Side-chain choices for a nanobody against yeast YDL144C

The target is YDL144C, an uncharacterized protein from Saccharomyces cerevisiae.

Target sequence, possibly one domain of the protein: MSRILVIGAGGVGVITALSLWLKKESDVSLVVRSDYDRVLKHGYTIESCDYGRLEGWRPHHIYSSVEDAASAADNQGYNYIVVTTKNIIDGPVNSRVSNIIRPVLEKNKELHGPQLTTHILLVQNGIDIEKEIWAEFPREQYRYTVLSGIQLIGSTKIGSGHISQVGQDHLSCGAFDPQDAAAIQAANDFVRMYSNEGQNFVEFDPRVRYSRWKKLLYNAAINTSTALVGLDVPRCLEFGVNKKSTEIEVFHPAMREIIAIAASEGIIIEEEFITMFTEITRKKVFKPSMCVDCEKGQLMELEVILGNPIRIAKRNGVATPTLSILYNLLVLVQAKLKERKGLLKFDEKTATLVDE

Starting nanobody: EVQLVESGGGLVKPGGSLRLSCAASGFTFSSYAAAWFRQAPGKEREFVSAISSGGRTVYADSVKGRFTISRDNAKNSLYLQMNSLRAEDTAVYYCAAKYPKTYNWGQYDYWGQGTLVTVSS

Structure prediction before any mutation:
């Protein structure tokens, strides 16, 4: 029976833990930070379009931190680490994925040495998100695979210990390195452990990098634009000049730039997806996740969605006039959020940033 | 031995046309995505155009409408038809190929030595 540690107890993380728990093939642990005491005492209340209504639910184990999960007396090592947190690489150092997972990797190595391969599943947006893992954990010293999870789900924490899932759970899981047989096997095994007999949709993704670049068309053009202006997608489209300028002058050019960047990395994305992603939420009055994060005062996944593709564009000589404007304006929005959180200080007497 | 060999470079006046070729050998070209990059003197290499194994094309904005990438898999060849040439198109042009399943951080696997295109009066 696989031992699985889910890190992140937002709407995505709790439903991920629930789906694995319902299958009854895994020993499921969840890291629950601010809600730990509430969930320990009362469990979760879950209203799920896929899994029904649950009261007082907990996975097999809950912990208040990753360090506690790693140091638990009965810990025999985790086969999977599932990371569902937002990936804010420009945020606090201890919020970086490598630092979050390090206690578990070190404990697995202490307990089993090379006998246990740790499967790290990144259920996070963006591209090049796996590079930090490769850079921080040399393969000579650590035994692991890196897997990609692309999850399309409408799941929200609506209160302490309360989860509302109104959008069906869709997960695509695959190996970042398509030539890594162990990673491919681990991804297929996760798909089986996650699947709940038609209650959700989960599939193996044989082309993880293609899928992430394709999803980036939406994230880099629409998530970013809506976050910048604080509007849902239909309003962005209807409020444009002649009801056309947003898609013609912002969304489509941004998406074309992403397609060119992907092509400069050898990944060819079909132009038909520009129209598909523009239309998929035209009539759905809701705000994409980056817009919601910004309105909640939370840091955005800005670097993995815009920063990383722009850096690739600079390396490969791809012009990004639309993406660069969006990025530089959102850098200012991110700085405003950091200032409000006390992560950035501006000295108003000198009109300069206070260095750390 | 894998080889990509560019040809067709030369001197051309502004507004003129030039056709570059890239001959591929030592691998199954038809299974690879292929691309053209260019590098002007003193500048960084820049992406020009790519074509998938199935013939779908992508162009950099600076060349869209003026350049046409194509491939002939029977001849193991990649082409770049360059029309309405401008002084800023002056560069060494490189052919590149990528097997879609190679994990190398998105970089192209094989590169040619380049062919010089000079656009001047």

The site includes a helix and adjoining loop spanning target Ile259 to Ile268, acidic residues at Glu270 to Glu272, and a patch around Glu130, Lys131 and Trp134. Numbering is sequential, not by antibody convention, and every residue numbered above 121 here is the target's. All structures and outcomes are computed, with no binding measurements behind them. Each variant makes replacements in the best design so far and is compared with it.

What does Lys101Arg do in CDR3, where the lysine grazes target Pro178 and Gln179?

Prediction: It is expected to hurt and is dropped. Arginine only brushes Pro178, Pro206 and Arg207. Repulsion from Arg207 is possible, but such faint contacts explain little.

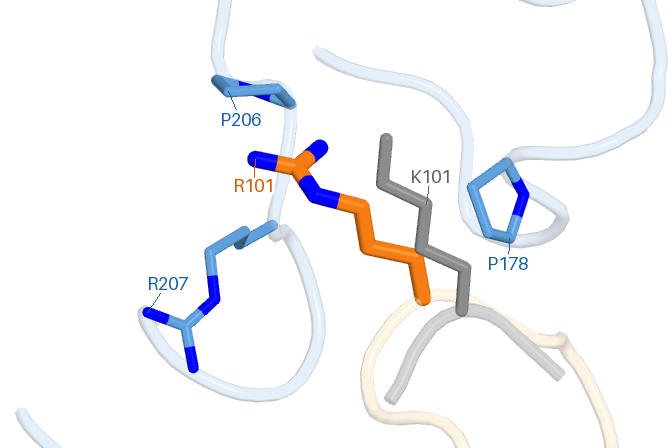
Lys101Arg is shown with the old side chain gray, the new one orange, and target Pro178, Pro206 and Arg207 blue. Throughout, dashed lines are the polar contacts of just the one model drawn; only those that persist from model to model count as bonds in the text.

How does Lys101Tyr fare, replacing the same lysine at the edge of target Pro178 and Gln179?

Prediction: The calculation strongly disfavors it and cannot place the binder reliably, leaving no contacts to explain why. Lys101 stays.

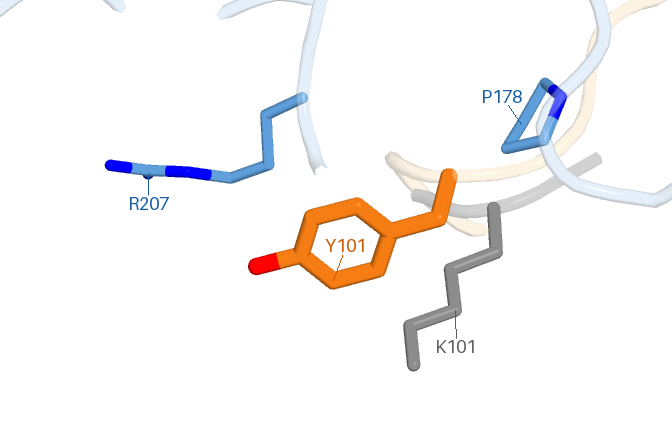
Lys101Tyr is shown with target Pro178 and Arg207.

What follows from Trp105His, given that this CDR3 tryptophan rests against target Glu130 and Lys131?

Prediction: It is expected to help and is carried forward. Histidine lies against Lys131 and Trp134, while binder Val58 loses contact with Ile268. The smaller ring may settle more easily here in this design.

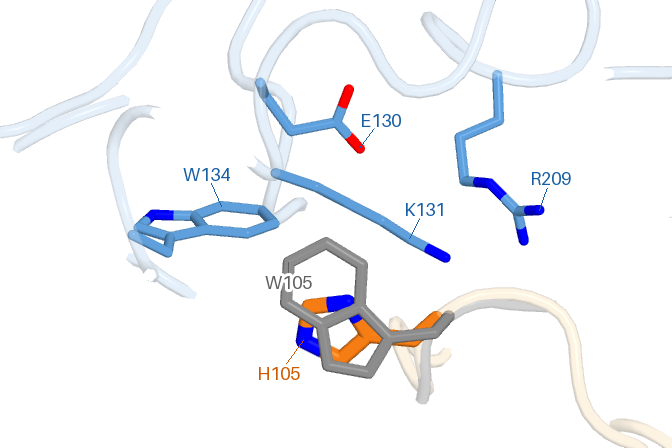
Trp105His is shown with target Glu130, Lys131, Trp134 and Arg209.

What about Asn104Lys + His105Trp, where the asparagine has no lasting partner and the histidine meets target Lys131 and Trp134?

Prediction: Little changes, and neither is kept. Lys104 makes a backbone hydrogen bond to Arg209, and Trp105 keeps histidine's partners. Binder Gly106 gains a bond to Glu265, but Arg56 loses its salt bridge to Glu272 and nears Arg207, so gains and losses may cancel.

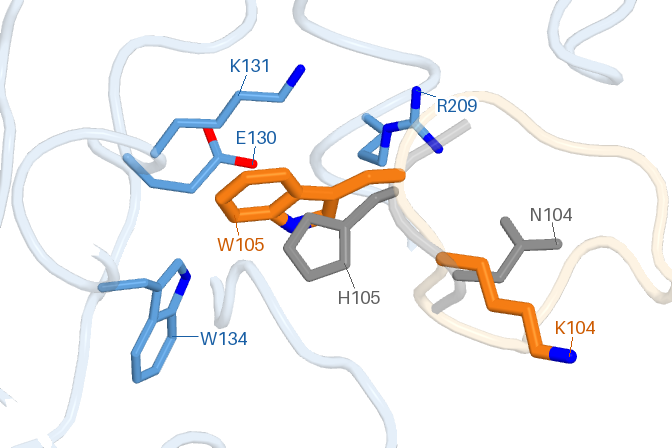
Asn104Lys + His105Trp is shown with target Glu130, Lys131, Trp134 and Arg209.

In CDR3, His105 meets target Lys131 and Trp134, and Gly106 skims Arg209, Ser264 and Glu265. Tyr108 covers Ser264 to Gly266 and hydrogen-bonds to the Ala263 backbone. How does His105Tyr + Gly106His + Tyr108Trp compare?

Prediction: It is slightly disfavored and set aside. Tyr105 hydrogen-bonds to Glu130 and the Phe176 backbone, His106 to Asp128 and Glu265, and Trp108 to the Ser264 backbone. However, binder Tyr103 loses its Glu130 bond and Arg209 contact, suggesting that the tyrosines compete.

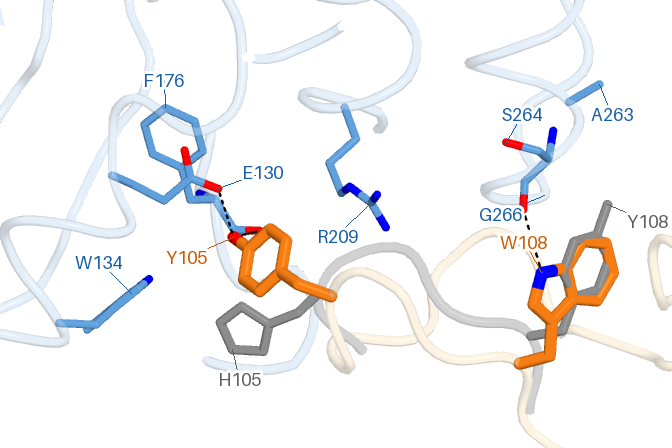
His105Tyr + Tyr108Trp is shown with target residues including Glu130, Phe176, Arg209 and Ser264.

What happens with Ser31Asp + Tyr108Trp, where the CDR1 serine has no stable contact and the tyrosine covers target Ser264 to Gly266?

Prediction: The calculation favors the pair, and both are kept. Trp108 covers the same stretch, hydrogen-bonding to the backbone of Ser264 instead of Ala263. Binder Val58 regains Ile268, and Tyr103 bonds to Trp134. Asp31 finds no partner, so the broader ring is a plausible cause, though its effect is not isolated.

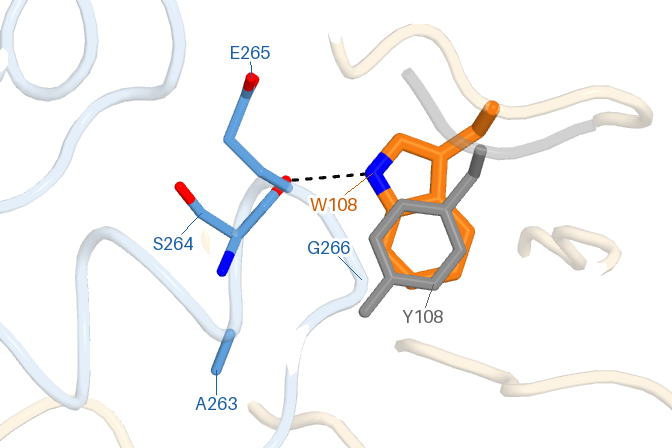
Tyr108Trp is shown with target Ala263, Ser264, Glu265 and Gly266.

Ala50 in CDR2 sits against target Ala263, Thr102 grazes Gln179, and Trp108 covers Ser264 to Gly266. What does Ala50Leu + Thr102Asn + Trp108Ile do?

Prediction: It is expected to hurt greatly and is discarded. No reliable binding arrangement emerges. Crowding at position 50 or loss of the flat ring at 108 could be responsible.

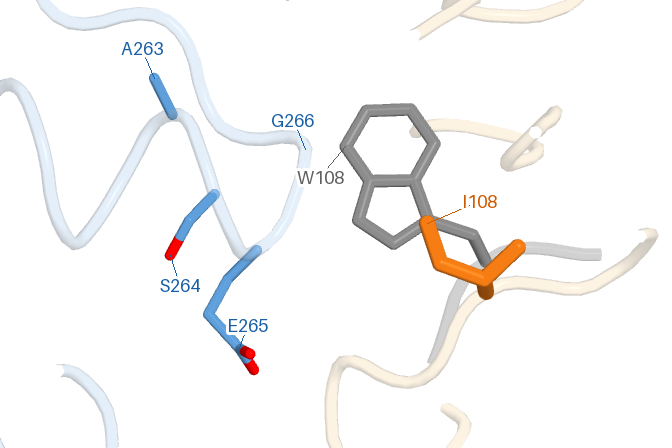
Trp108Ile is shown with target Ala263, Ser264, Glu265 and Gly266.

Binder Arg56 forms a salt bridge with target Glu270, and Lys98 bonds to the Glu265 backbone. Tyr103 bonds to Glu130 and Trp134 amid Phe176, Asp177 and Arg209, while Trp108 covers Ser264 to Gly266. How does Arg56Lys + Lys98Asn + Tyr103Arg + Trp108His fare?

Prediction: The variant is strongly disfavored and dropped. Lys56 touches Glu270 without the bridge, Asn98 rests on Gly266, and His108 scarcely reaches the target. Arg103 pairs with Asp177 but loses tyrosine's hydrogen bonds and approaches positive Arg139. Losing both large aromatic rings probably contributes.

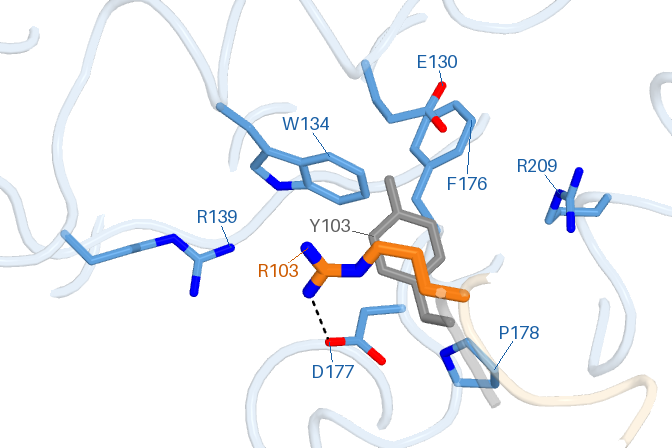
Tyr103Arg is shown with target residues including Glu130, Trp134, Arg139 and Asp177.

What comes of Tyr99Thr + Asn104Lys + His105Trp, where only the histidine has a steady partner, target Lys131?

Prediction: This combination is expected to hurt and is not kept. Trp105 adds Trp134 and binder Thr102 meets Gln179, while Thr99 and Lys104 stay unengaged. These contacts do not explain the decline.

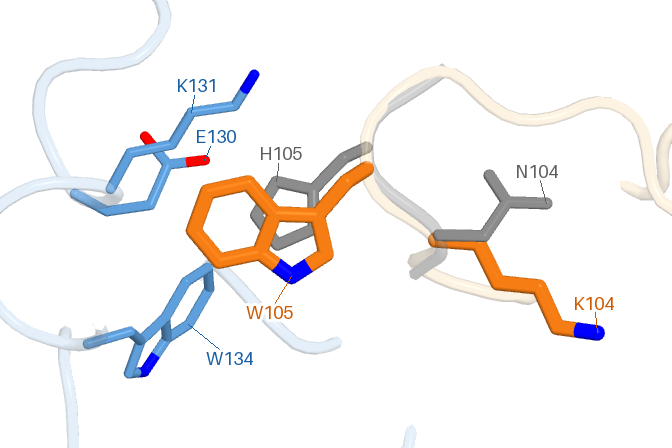
Asn104Lys + His105Trp is shown with target Glu130, Lys131 and Trp134.

What comes of Asp61Glu + Tyr99Asn + Asn104Arg + His105Trp, where again only the histidine holds a contact, with target Lys131?

Prediction: It is slightly favored, and the whole set is carried forward. Trp105 rests on Trp134 instead, and binder Thr102 meets Gln179. The other new residues have no steady partners. Since tryptophan's return has also accompanied neutral and poorer outcomes, it cannot take the credit alone.

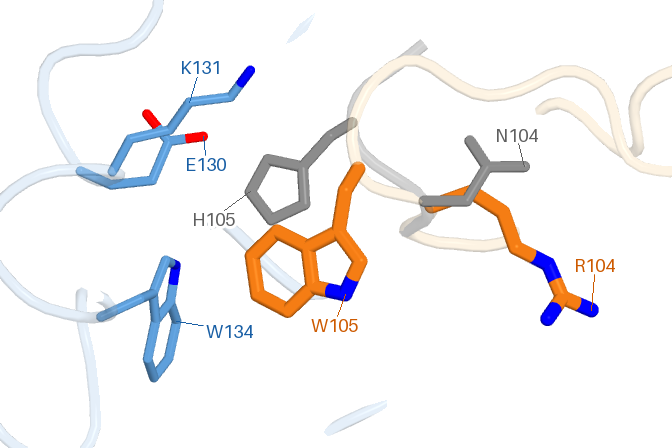
Asn104Arg + His105Trp is shown with target Glu130, Lys131 and Trp134.

Val58 in CDR2 nestles against target Ile259, Ala263 and Ile268, while binder Arg104 lacks a stable contact. What does Val58Ile + Arg104Lys do?

Prediction: It is expected to hurt slightly, so both old residues stay. Ile58 keeps valine's partners and adds Glu271, and Lys104 brushes Arg209. Extra nonpolar bulk beside a carboxylate may be unhelpful, though either replacement could be the cause.

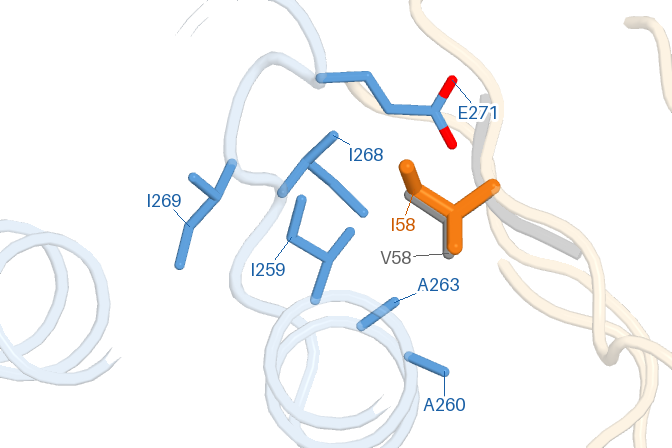
Val58Ile is shown with target residues including Ile259, Ala263, Ile268 and Glu271.

Ala33 in CDR1 just reaches target Gly266, while Ala34 and framework Glu61 have no lasting partners. How does Ala33Val + Ala34Met + Glu61Asp compare?

Prediction: Favored by the calculation, it becomes the best design so far. Val33 presses against Gly266 and Ile268, while Met34 and Asp61 make no steady target contact. Binder Gly106 gains a backbone hydrogen bond to Glu265, although Phe47 loses one to Gly317 and Ala50 leaves Ala263. Valine may fill a nonpolar gap, but it is not tested alone.

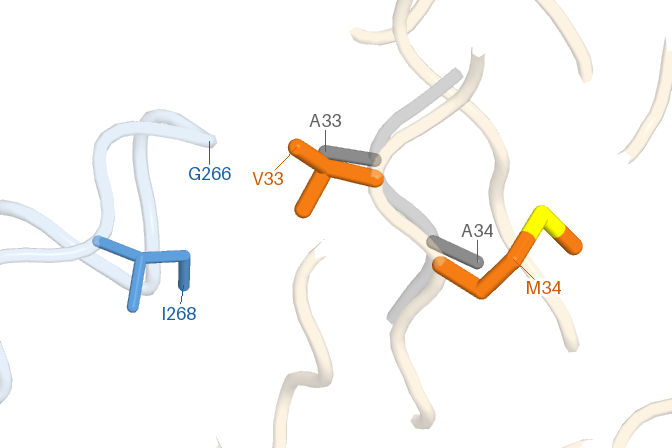
Ala33Val + Ala34Met is shown with target Gly266 and Ile268.

What does Gly106His do, where the glycine backbone hydrogen-bonds to target Glu265?

Prediction: The result is about even, and glycine stays. Histidine bonds to Asp128 and Glu265 and leans on Ile312 and Arg315. Lost packing may offset this: binder Phe37 on Ser264, Tyr103 on Glu130, and Trp105 on Trp134.

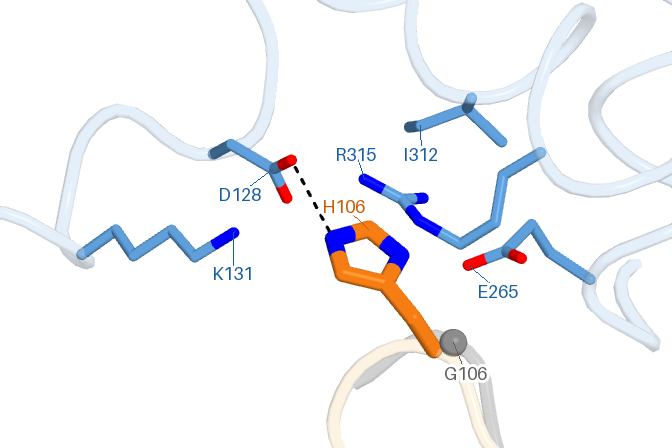
Gly106His is shown with target Asp128, Lys131, Glu265, Ile312 and Arg315.

What about Asp31Ser + Gly54Glu, at CDR1 and CDR2 positions without steady target contacts?

Prediction: The calculation is essentially indifferent, and neither is adopted. The new residues do not engage the target either, which probably explains the result.

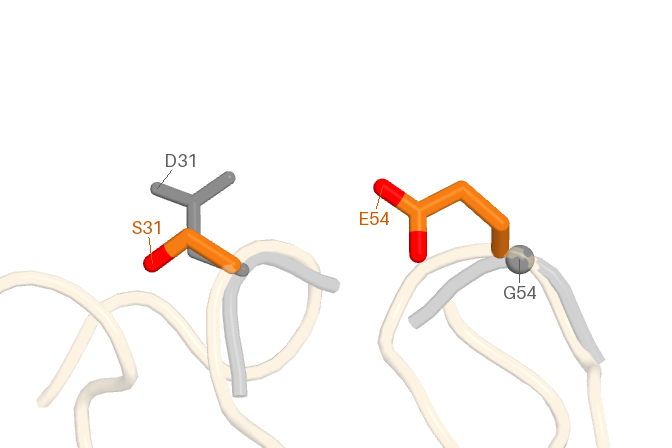
Asp31Ser + Gly54Glu is shown with no target residue near enough to draw.

How does Trp105Tyr fare, now that the tryptophan hydrogen-bonds to target Glu130 and lies against Lys131 and Trp134?

Prediction: No real change is expected, and tryptophan stays. Tyrosine keeps these partners and adds a bond to Trp134, while binder Phe37 loses its packing against Ser264 and Tyr103 against Glu130. The rings seem roughly interchangeable in this setting.

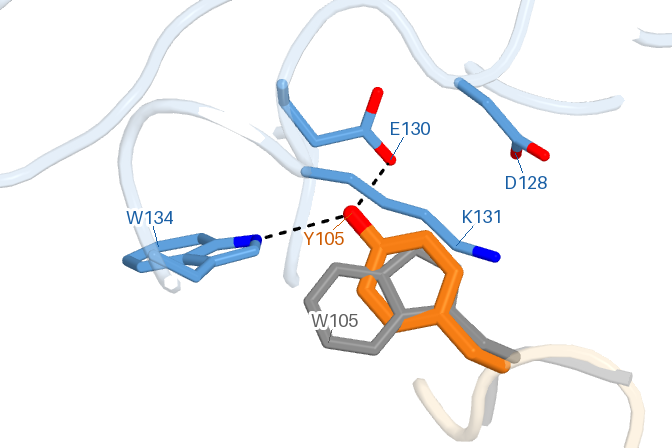
Trp105Tyr is shown with target Asp128, Glu130, Lys131 and Trp134.

The best design overall comes from the Ala33Val + Ala34Met + Glu61Asp variant. It differs from the start by Ser31Asp + Ala33Val + Ala34Met + Tyr99Asn + Asn104Arg + Tyr108Trp. The calculation strongly favors it over the start and models its interface confidently.

Final sequence: EVQLVESGGGLVKPGGSLRLSCAASGFTFSDYVMAWFRQAPGKEREFVSAISSGGRTVYADSVKGRFTISRDNAKNSLYLQMNSLRAEDTAVYYCAAKNPKTYRWGQWDYWGQGTLVTVSS

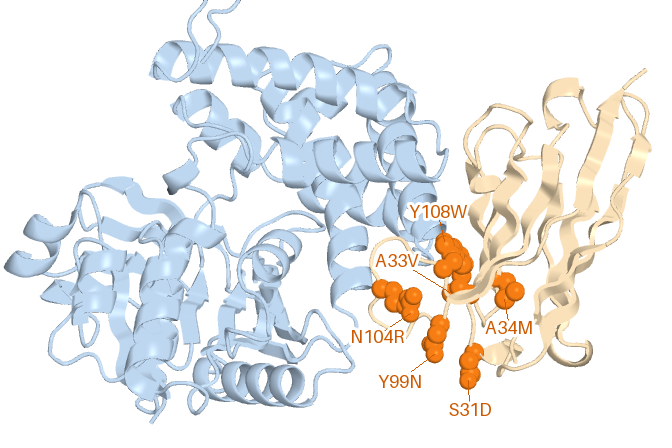
The final complex is shown with the target pale blue, the binder pale orange, and side chains that differ from the start as orange spheres.

For this target, the predictions favor a binder that covers Ile259 to Ile268 closely, with compact nonpolar valines at 33 and 58 and a broad tryptophan at 108 that bonds to the target backbone. Framework Phe37 and Phe47 extend this cover, while binder Arg56 and Lys64 supply positive charge for target Glu270 to Glu272. At the Glu130 and Trp134 patch, the favored designs use rings that can both pack and hydrogen-bond: tyrosine at 103, and tryptophan, tyrosine or histidine at 105, depending on the surrounding sequence.

The predictions argue against arginine or tyrosine in place of Lys101. Less specifically, they disfavor combinations that shrink Trp108 while enlarging Ala50 or replacing Tyr103. New hydrogen bonds bring no expected gain in the variants where Tyr103 gives up contacts in exchange.